Student: The target is a glycosyltransferase family 2 protein from Proteus mirabilis: MITIITPAFNAEFFLEELYINLKPILSNEISWIIVNDKSTDNTFSMINSLCLRDSNIHGYHLDKNYGPHYARYFGVSKAKTKYIFLLDADDYYTQTALMHLLLLY

The starting antibody Fv, numbered sequentially along each chain, is: VH: EVKLVESGGGLVKPGGSLKLSCAASGFTFSNYNMSWVRQTPEKRLEWVATINKDGDKIYSLDSVKGRFTFFRDNARNTLYLQMSSLRSEDTAMYFCSRVDADGSLAYWGQGTLVTVSS VL: DVLMTQTPLSLPVGLGDQASISCRSSQSVRFFRNEYLLEWYLQKPGQSPKLLIYKASNRASGVPDRFSGSGSGTDFTLKISRVEAEDLGVYYCFQALHIPQTFGGGTKLEIK

The two are predicted to dock like this:
């Protein structure tokens, strides 16, 4: 029903908190697409580990750094749901608000 | 009850092909990533591949890339492994397993034996 | 590839004894915070492997409390406080973080 889209560039320190916040709401109805914008840190490996372990998480790795707008566009093109939610890795207030709204759903 | 049943194993010559199946029941198959794990005659366990719930992302050993094709039919609750260009080192008992929510492999089938020998 | 080294390879024990099995990884298996993606499996003769411990220290459903896992980083231990006959078989550690995911070579628990 809802696809959450997150562009990721050198996000190894943000991904932990983001996953912890999103994990309770991920389901067959709420999926998470992470688009790796050719990171140079452990973001690549962390995304792959998340995808392998959680069937509601989908990762894509771009072949170079195109910037966050392209990464969001790419993620939207891969979403299969009617509703799209754009969530940046470092937006903790939006993460909290999203969690409360979707748990009420 | 969660049940996984592998089939399709057999004796084949090097360079041959086999298609393994894993029939799933007792859970909503289309909600889970699935893994293949094999056990050699020396009793070593080796993760072979994981396929995501939609069947469009596959993670596998480099040594089987280009020779093994992993796919699933969610309408038939069945996981598949098409093997080709088989080598003696592919001789193993092949298990399928469900990837649970914590990422662990809590449910395994009984396995199907693949023997590659001239 | 992450190499998982188990010791000992064979562990003879008396019934009721404590058993301890070590697993060392060639790279850290630390995921987020203090989560370590290290699992323990038991394979009894003629059976498929059975999950005992996940995330280094969490017992899987139905696993008796005499089984405990500990460790961090690259060094992990499985302990059985009072070995019973049903505990005999081969124990494997498994790292689930790095791709390819990898098993240890196994430790056979047997009666001396």
């Amino acid at each position: 029903m809802i696809t959450i889209i997150t562009p990721a560039f050198n996000a190894e320190f943000f991904l932990e908190e983001l996953y912890i916040n999103l994990k309770p709401i991920l389901s067959n109805e709420i999926s998470w697409i992470i688009v790796n914008d050719k990171s140079t840190d452990n973001t690549f490996s962390m995304i792959n580990s998340l995808c392998l372990r959680d069937s509601n998480i989908h990762g894509y790795h771009l072949d170079k750094n195109y910037g966050p707008h392209y990464a969001r566009y790419f993620g939207v093109s891969k979403a299969k749901t009617k509703y799209i939610f754009l969530l940046d890795a470092d937006d903790y207030y939006t993460q909290t608000a999203l969690m409360h709204l979707l748990l009420l759903y | 009850e969660v049940k996984l049943v592998e089939s399709g194993g057999g004796l084949v010559k090097p360079g041959g092909s086999l298609k393994l199946s894993c029939a799933a029941s007792g859970f909503t198959f289309s909600n889970y990533n699935m893994s293949w794990v094999r056990q050699t005659p020396e009793k070593r366990l080796e993760w072979v591949a994981t396929i995501n719930k939609d069947g469009d992302k596959i993670y596998s050993l480099d040594s089987v890339k280009g020779r093994f094709t992993f796919f699933r039919d969610n309408a038939r609750n069945t996981l598949y492994l098409q093997m080709s260009s088989l080598r003696s080192e592919d001789t193993a008992m092949y298990f399928c397993s469900r990837v649970d929510a914590d990422g662990s492999l809590a449910y395994w089938g009984q396995g199907t034996l693949v023997t590659v020998s001239s | 590839d992450v190499l998982m080294t188990q010791t000992p390879l064979s562990l003879p024990v008396g019934l009721g004894d404590q058993a301890s099995i070590s697993c060392r990884s060639s790279q850290s298996v630390r995921f987020f915070r203090n989560e370590y993606l290290l699992e323990w499996y038991l394979q009894k003769p003629g059976q498929s492997p059975k999950l005992l411990i996940y995330k280094a220290s969490n017992r899987a459903s139905g696993v008796p409390d005499r089984f405990s896992g500990s460790g961090s980083g690259t060094d992990f231990t499985l302990k059985i406080s009072r070995v019973e006959a049903e505990d005999l078989g081969v124990y494997y550690c498994f790292q689930a973080l790095h791709i390819p995911q990898t098993f240890g070579g196994g430790t056979k628990l047997e009666i001396k």

Tutor: All the structures and effects we discuss come from computation, and none from experiment.

Student: What happens with heavy-chain G103Q and light-chain F31L?

Tutor: Predicted affinity is higher, so this variant becomes the incumbent. In CDR-L1, Phe31 lies against the target's Leu50 and Arg53, whereas the smaller Leu31 settles against Met46 on the same helix, a reasonable hydrophobic match. In CDR-H3, Gln103 only grazes target Arg53, as glycine does. The contacts point toward the leucine, but neither swap is tested alone.

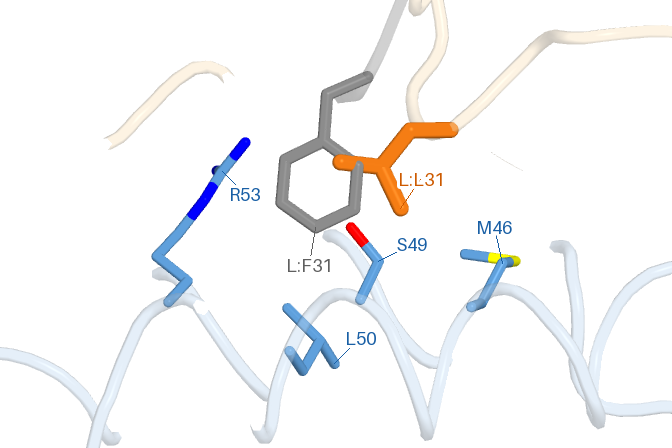
Light-chain F31L beside target Met46, Ser49, Leu50 and Arg53, with the old side chain gray, the new one orange and target residues blue. Here and below, any dashes link polar atoms that lie close in one sampled model; the text follows the consensus of the predictions, so the two can differ.

Student: And heavy-chain N33L with light-chain H98Q?

Tutor: Predicted affinity is much lower, and the antibody cannot be placed reliably. In the incumbent, heavy-chain Asn33 hydrogen-bonds to the backbone of target Leu52, and light-chain His98 to target Ser45. Leucine's side chain cannot form such a bond, and glutamine has a different shape from histidine, so either swap could remove an anchor.

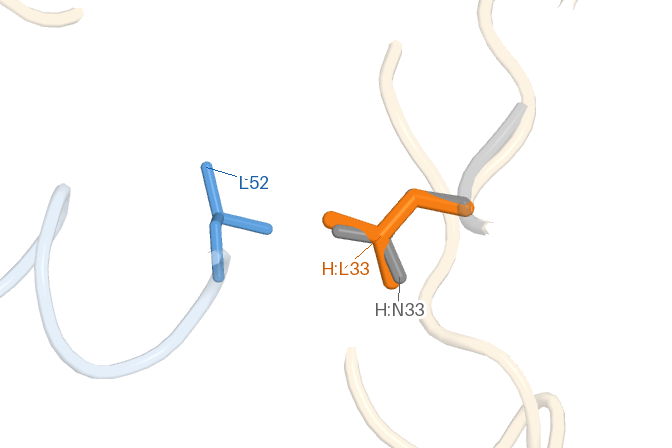
Heavy-chain N33L near target Leu52, overlaid on the earlier pose.

Student: What about S28T and R33T, both light-chain?

Tutor: They give much lower predicted affinity, with no dependable binding position. Ser28 has no lasting target contact, while Arg33 hydrogen-bonds through its backbone to target Glu16. Threonine keeps that backbone, but its branching may reshape the loop, and it removes a positive charge beside an acidic residue.

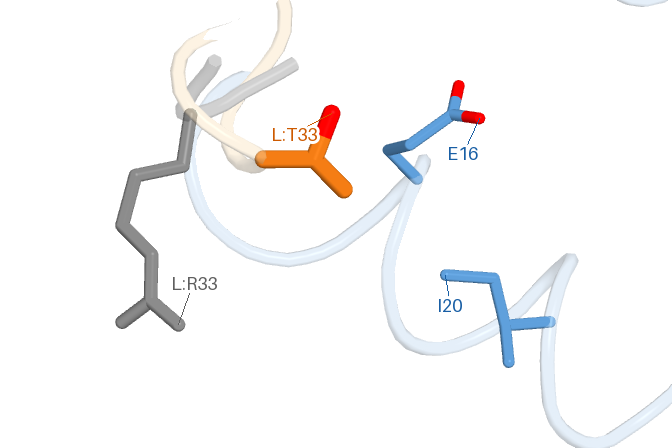
Light-chain R33T with target Glu16 and Ile20.

Student: How do heavy-chain D54Y and light-chain R30W fare?

Tutor: Predicted affinity ends up much lower. Tyr54 touches and hydrogen-bonds to target Ser55, where aspartate makes no regular contact. Trp30 reaches target Phe13 and Met46, where arginine only brushes Asn42. However, light-chain Phe32 loses its own contact with Met46, so the bulky tryptophan may be displacing a better-placed neighbor.

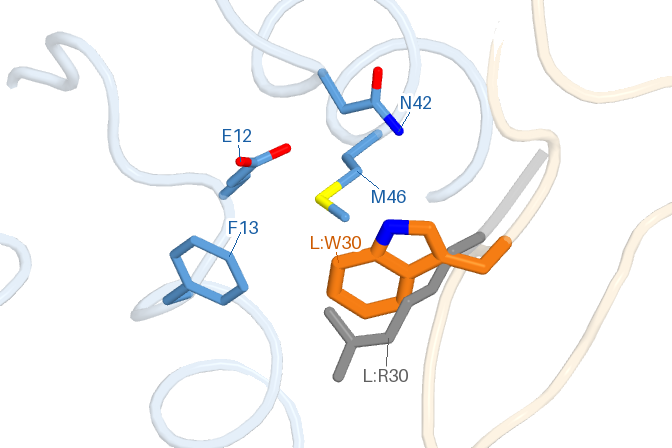
Light-chain R30W among target Glu12, Phe13, Asn42 and Met46.

Student: Suppose the light chain takes F32K and L37M.

Tutor: Then predicted affinity is much lower, and no convincing complex emerges. Phe32 normally nestles against the target's Glu16, Tyr19 and Met46, bridging two helices, while Leu37 merely skims Ser49. Lysine might seem suited to Glu16, but a flexible, charged side chain is probably a poor substitute for a flat ring against tyrosine and methionine.

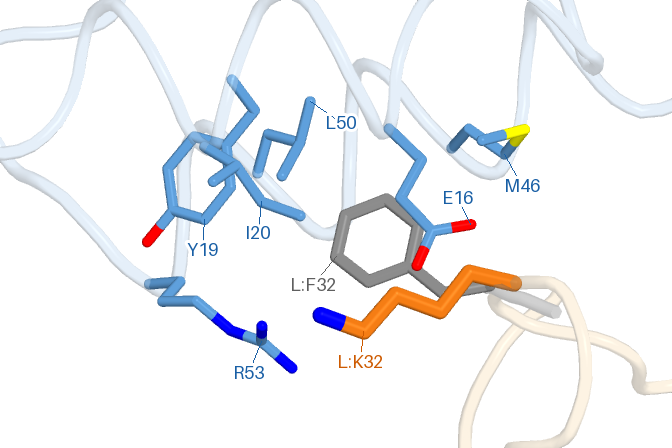
Light-chain F32K near target Glu16, Tyr19 and Met46, overlaid on the earlier pose.

Student: What do heavy-chain A101W and Q103T do in CDR-H3?

Tutor: They leave predicted affinity lower. Ala101 and Gln103 each just reach target Arg53. Trp101 adds contact with target Lys23 and Asp54 and a backbone hydrogen bond to Arg53, while Thr103 falls out of contact. Covering charged residues with a large ring may cost them favorable contact with water, though losing the glutamine could also matter.

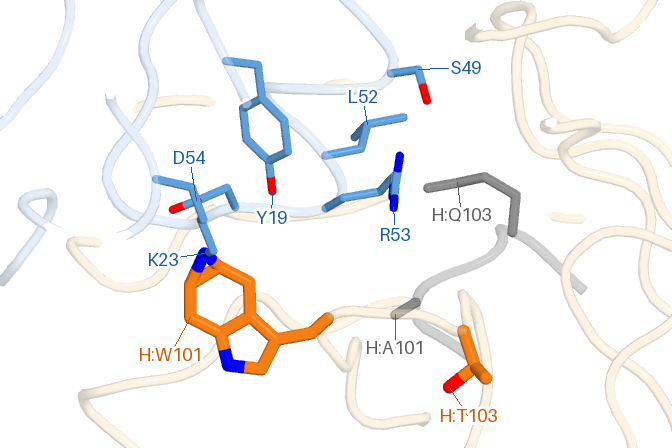
Heavy-chain A101W and Q103T with target Lys23, Arg53 and Asp54.

Student: And light-chain L31W together with F32K?

Tutor: Much lower predicted affinity results, without a trustworthy pose. The swaps replace Leu31, which rests on target Met46, and Phe32, which touches Glu16, Tyr19 and Met46. Both variants containing F32K lose their pose, which casts suspicion on the lysine without clearing the tryptophan.

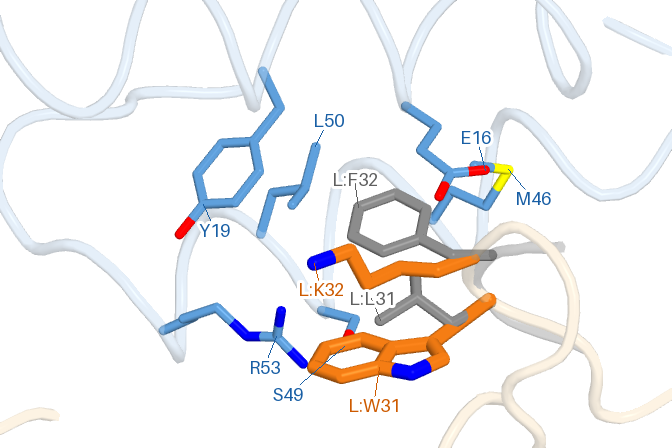
Light-chain L31W and F32K near target Glu16, Tyr19 and Met46, overlaid on the earlier pose.

Student: Where does heavy-chain T50E with light-chain E35F land?

Tutor: Its predicted affinity is lower than the incumbent's. Glu50 lies against target Leu52 as threonine does, but brings a charge to a hydrophobic side chain, which is plausibly costly. Neither residue at light-chain position 35 holds a contact. New hydrogen bonds, from heavy-chain Lys57 to the target's Cys51 backbone and from the light-chain Ser28 backbone to Asn42, evidently do not compensate.

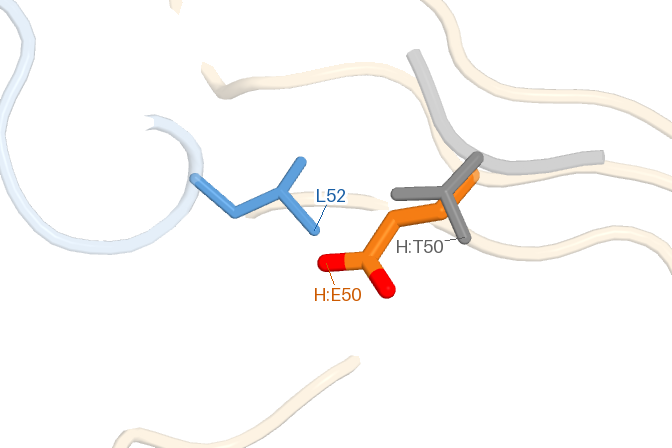
Heavy-chain T50E beside target Leu52.

Student: What comes of heavy-chain K57F and light-chain R30K?

Tutor: Here predicted affinity is lower. In CDR-H2, Phe57 meets Tyr60 on a target strand, where Lys57 has no persistent contact in the incumbent. Lys30 keeps arginine's charge but loses its faint touch on target Asn42. These contacts do not readily explain the decline.

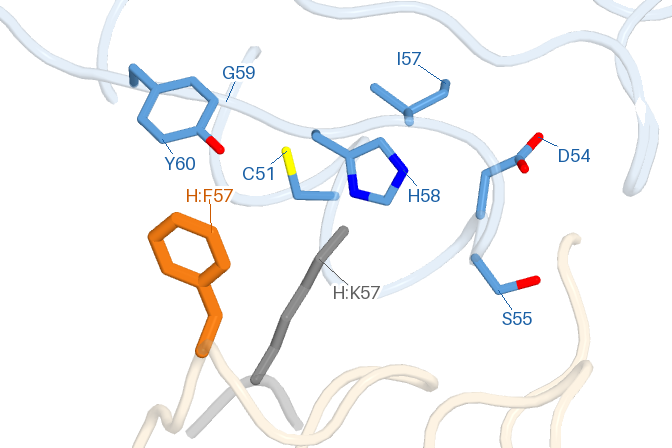
Heavy-chain K57F near target His58, Gly59 and Tyr60.

Student: How about heavy-chain Y59R and light-chain L31Y?

Tutor: The pair is predicted to have much lower affinity, and its placement is uncertain. The incumbent's Tyr59 covers target Asn48 and Leu52, and Leu31 contacts Met46. Arginine trades a broad ring for a mobile charge, while tyrosine adds bulk and a hydroxyl at position 31. Either could spoil the fit along this helix.

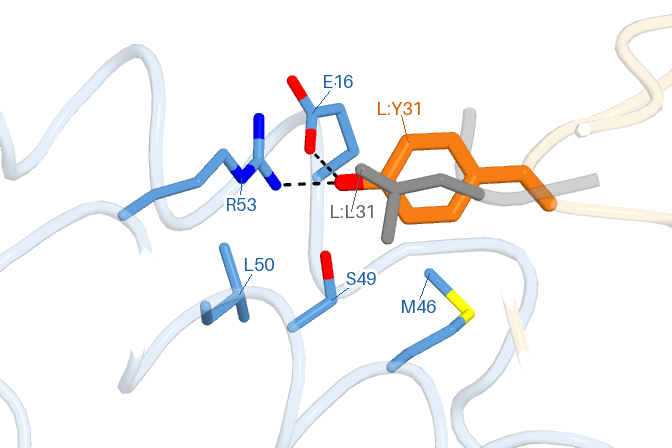
Light-chain L31Y with target Met46, Ser49, Leu50 and Arg53.

Student: And heavy-chain A101E with light-chain S28T?

Tutor: Predicted affinity is higher, and both swaps carry forward. Glu101 grazes target Arg53 just as alanine does, and Thr28 gains a light touch on Asn42. Attraction between glutamate and arginine could help, but no salt bridge appears, so the contacts explain little. Since S28T is tolerated here, R33T becomes the likelier cause of that earlier pair's decline.

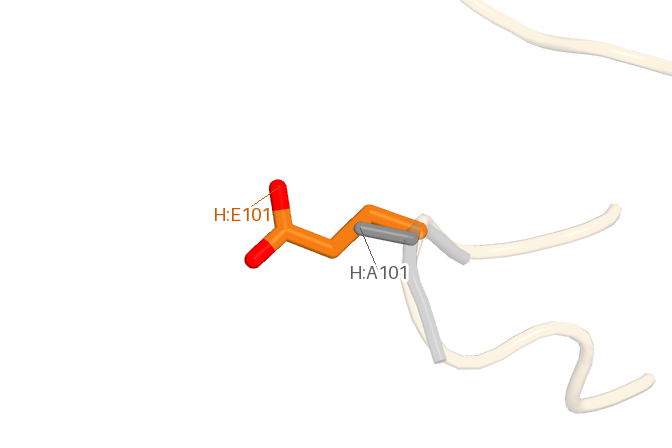
Heavy-chain A101E, with no target residue near enough to be drawn.

Student: What follows from heavy-chain Y59L and light-chain R30H?

Tutor: Compared with the new incumbent, predicted affinity is much lower. Leu59 still contacts target Asn48 and Leu52, though perhaps less fully than a ring. His30 loses arginine's marginal contact with Asn42. Elsewhere, heavy-chain Lys53 gains a hydrogen bond to target Ser55, and light-chain His98 stops resting against Ser45. Such modest changes hardly explain so large a drop.

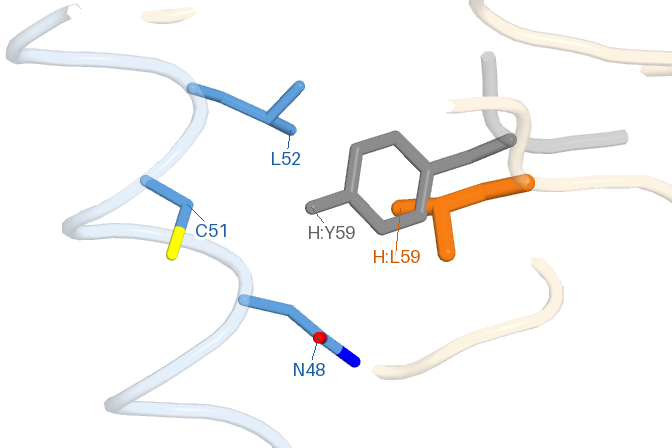
Heavy-chain Y59L beside target Asn48, Cys51 and Leu52.

Student: What if heavy-chain Y59N is paired with light-chain L31I?

Tutor: That makes predicted affinity much lower. The short, polar Asn59 gives up tyrosine's contacts with target Asn48 and Leu52. Ile31, branched closer to the backbone than leucine, only skims Met46, Ser49 and Arg53. The light-chain Arg30 backbone gains a hydrogen bond to Asn42, but the looser packing probably outweighs it.

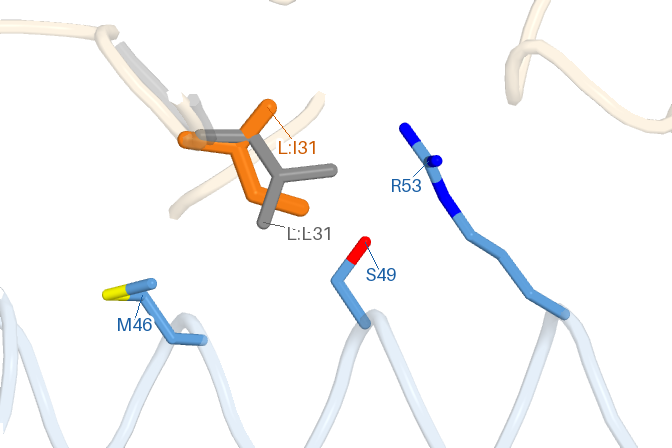
Light-chain L31I with target Met46, Ser49 and Arg53.

Student: What about light-chain L97F and Q101Y in CDR-L3?

Tutor: With these, predicted affinity is higher, and the variant takes over as incumbent. Leu97 contacts target Ser45, whereas Phe97 spreads across Asn42, Ser45 and Met46. Tyr101 brushes Leu52, which glutamine does not. Light-chain Leu31 gains contact with Ser49 and Ile99 with Asn48, and heavy-chain Lys53 hydrogen-bonds to Ser55, although light-chain His98 loses its packing against Ser45. Broader coverage of the helix is a plausible explanation, but the swaps share the credit.

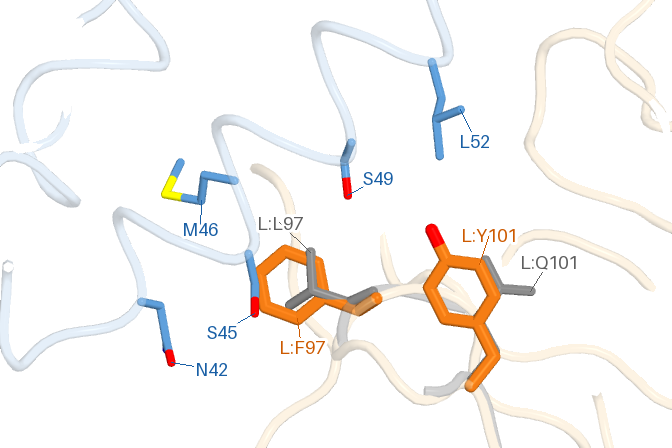
Light-chain L97F and Q101Y with target Asn42, Ser45, Met46 and Leu52.

Student: How do light-chain L31Y and F97H compare?

Tutor: Their predicted affinity is much lower. Tyr31 leaves target Met46, lying against Ser49, Leu50 and Arg53 and hydrogen-bonding to the arginine. His97 keeps phenylalanine's contacts and adds hydrogen bonds to Asn42 and Ser49, while the Arg30 backbone also bonds to Asn42. Such bonds must compete with water, and may not repay the loss of hydrophobic cover on Met46.

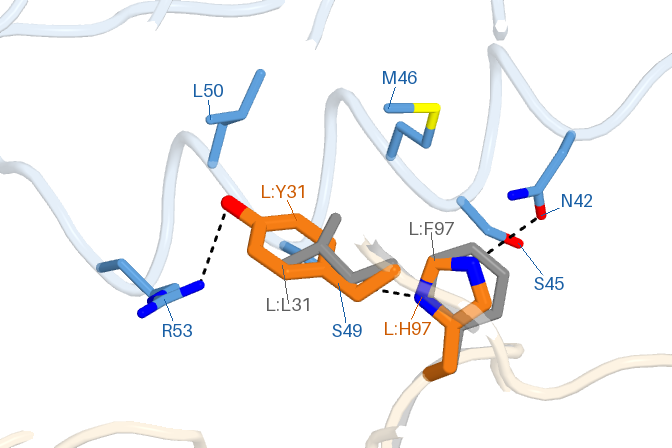
Light-chain L31Y and F97H among target Asn42, Met46, Ser49 and Arg53.

Student: And heavy-chain E101D with light-chain F32Y?

Tutor: Predicted affinity comes out much lower. The shorter Asp101 no longer reaches target Arg53. Tyr32 keeps Glu16 and Tyr19 but exchanges Met46 and Leu50 for Ile20, suggesting that its hydroxyl fits poorly between the helices. Light-chain Arg30 gains a salt bridge to Glu16 and Arg33 touches Ile20, while Leu31 loses Ser49. The loop seems to slide away from the Met46 helix, though the aspartate may contribute to the drop.

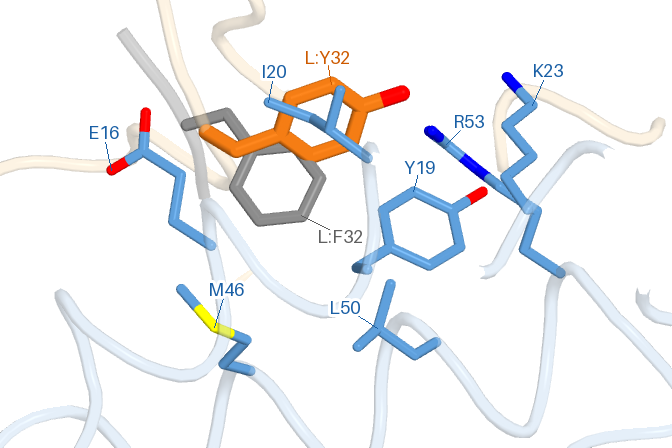
Light-chain F32Y with target Glu16, Tyr19, Ile20, Met46 and Leu50.

Student: Which design is best overall?

Tutor: The incumbent carrying heavy-chain A101E and G103Q and light-chain S28T, F31L, L97F and Q101Y. Its predicted affinity is much higher than the starting design's, and its interface is modelled with confidence. The sequence is: VH: EVKLVESGGGLVKPGGSLKLSCAASGFTFSNYNMSWVRQTPEKRLEWVATINKDGDKIYSLDSVKGRFTFFRDNARNTLYLQMSSLRSEDTAMYFCSRVDEDQSLAYWGQGTLVTVSS VL: DVLMTQTPLSLPVGLGDQASISCRSSQTVRLFRNEYLLEWYLQKPGQSPKLLIYKASNRASGVPDRFSGSGSGTDFTLKISRVEAEDLGVYYCFQAFHIPYTFGGGTKLEIK

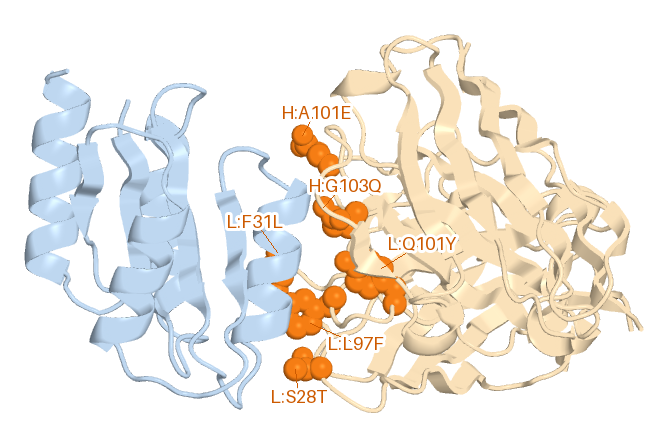
The whole final complex, with the target pale blue, the antibody pale orange and side chains that differ from the start as orange spheres.

Student: So what does this target want from a binder?

Tutor: The predictions favor hydrophobic cover along the target helix running through Ser45 to Arg53. Light-chain Leu31, Phe32 and Phe97 gather around Met46, with Phe32 also reaching Tyr19 on the neighboring helix. Heavy-chain Tyr59 covers Asn48 and Leu52, and every variant replacing that ring has lower predicted affinity.

Around this core, they favor keeping the polar anchors: heavy-chain Asn33 to the Leu52 backbone, Lys53 to Ser55 and Lys57 to the Gly59 backbone, and light-chain His98 to Ser45 and the Arg33 backbone to Glu16. Acidic residues seem welcome near target Arg53, which forms a salt bridge with light-chain Glu35 in the final design, although light-chain Lys55 leaves a like charge nearby.

They disfavor charged or more polar replacements at light-chain positions 31, 32 and 97, a new charge against target Leu52, and tryptophan at light-chain 30 or heavy-chain 101. Because the swaps come in pairs, these preferences are inferences, but extra hydrogen bonds repeatedly fail to make up for disturbed packing around Met46.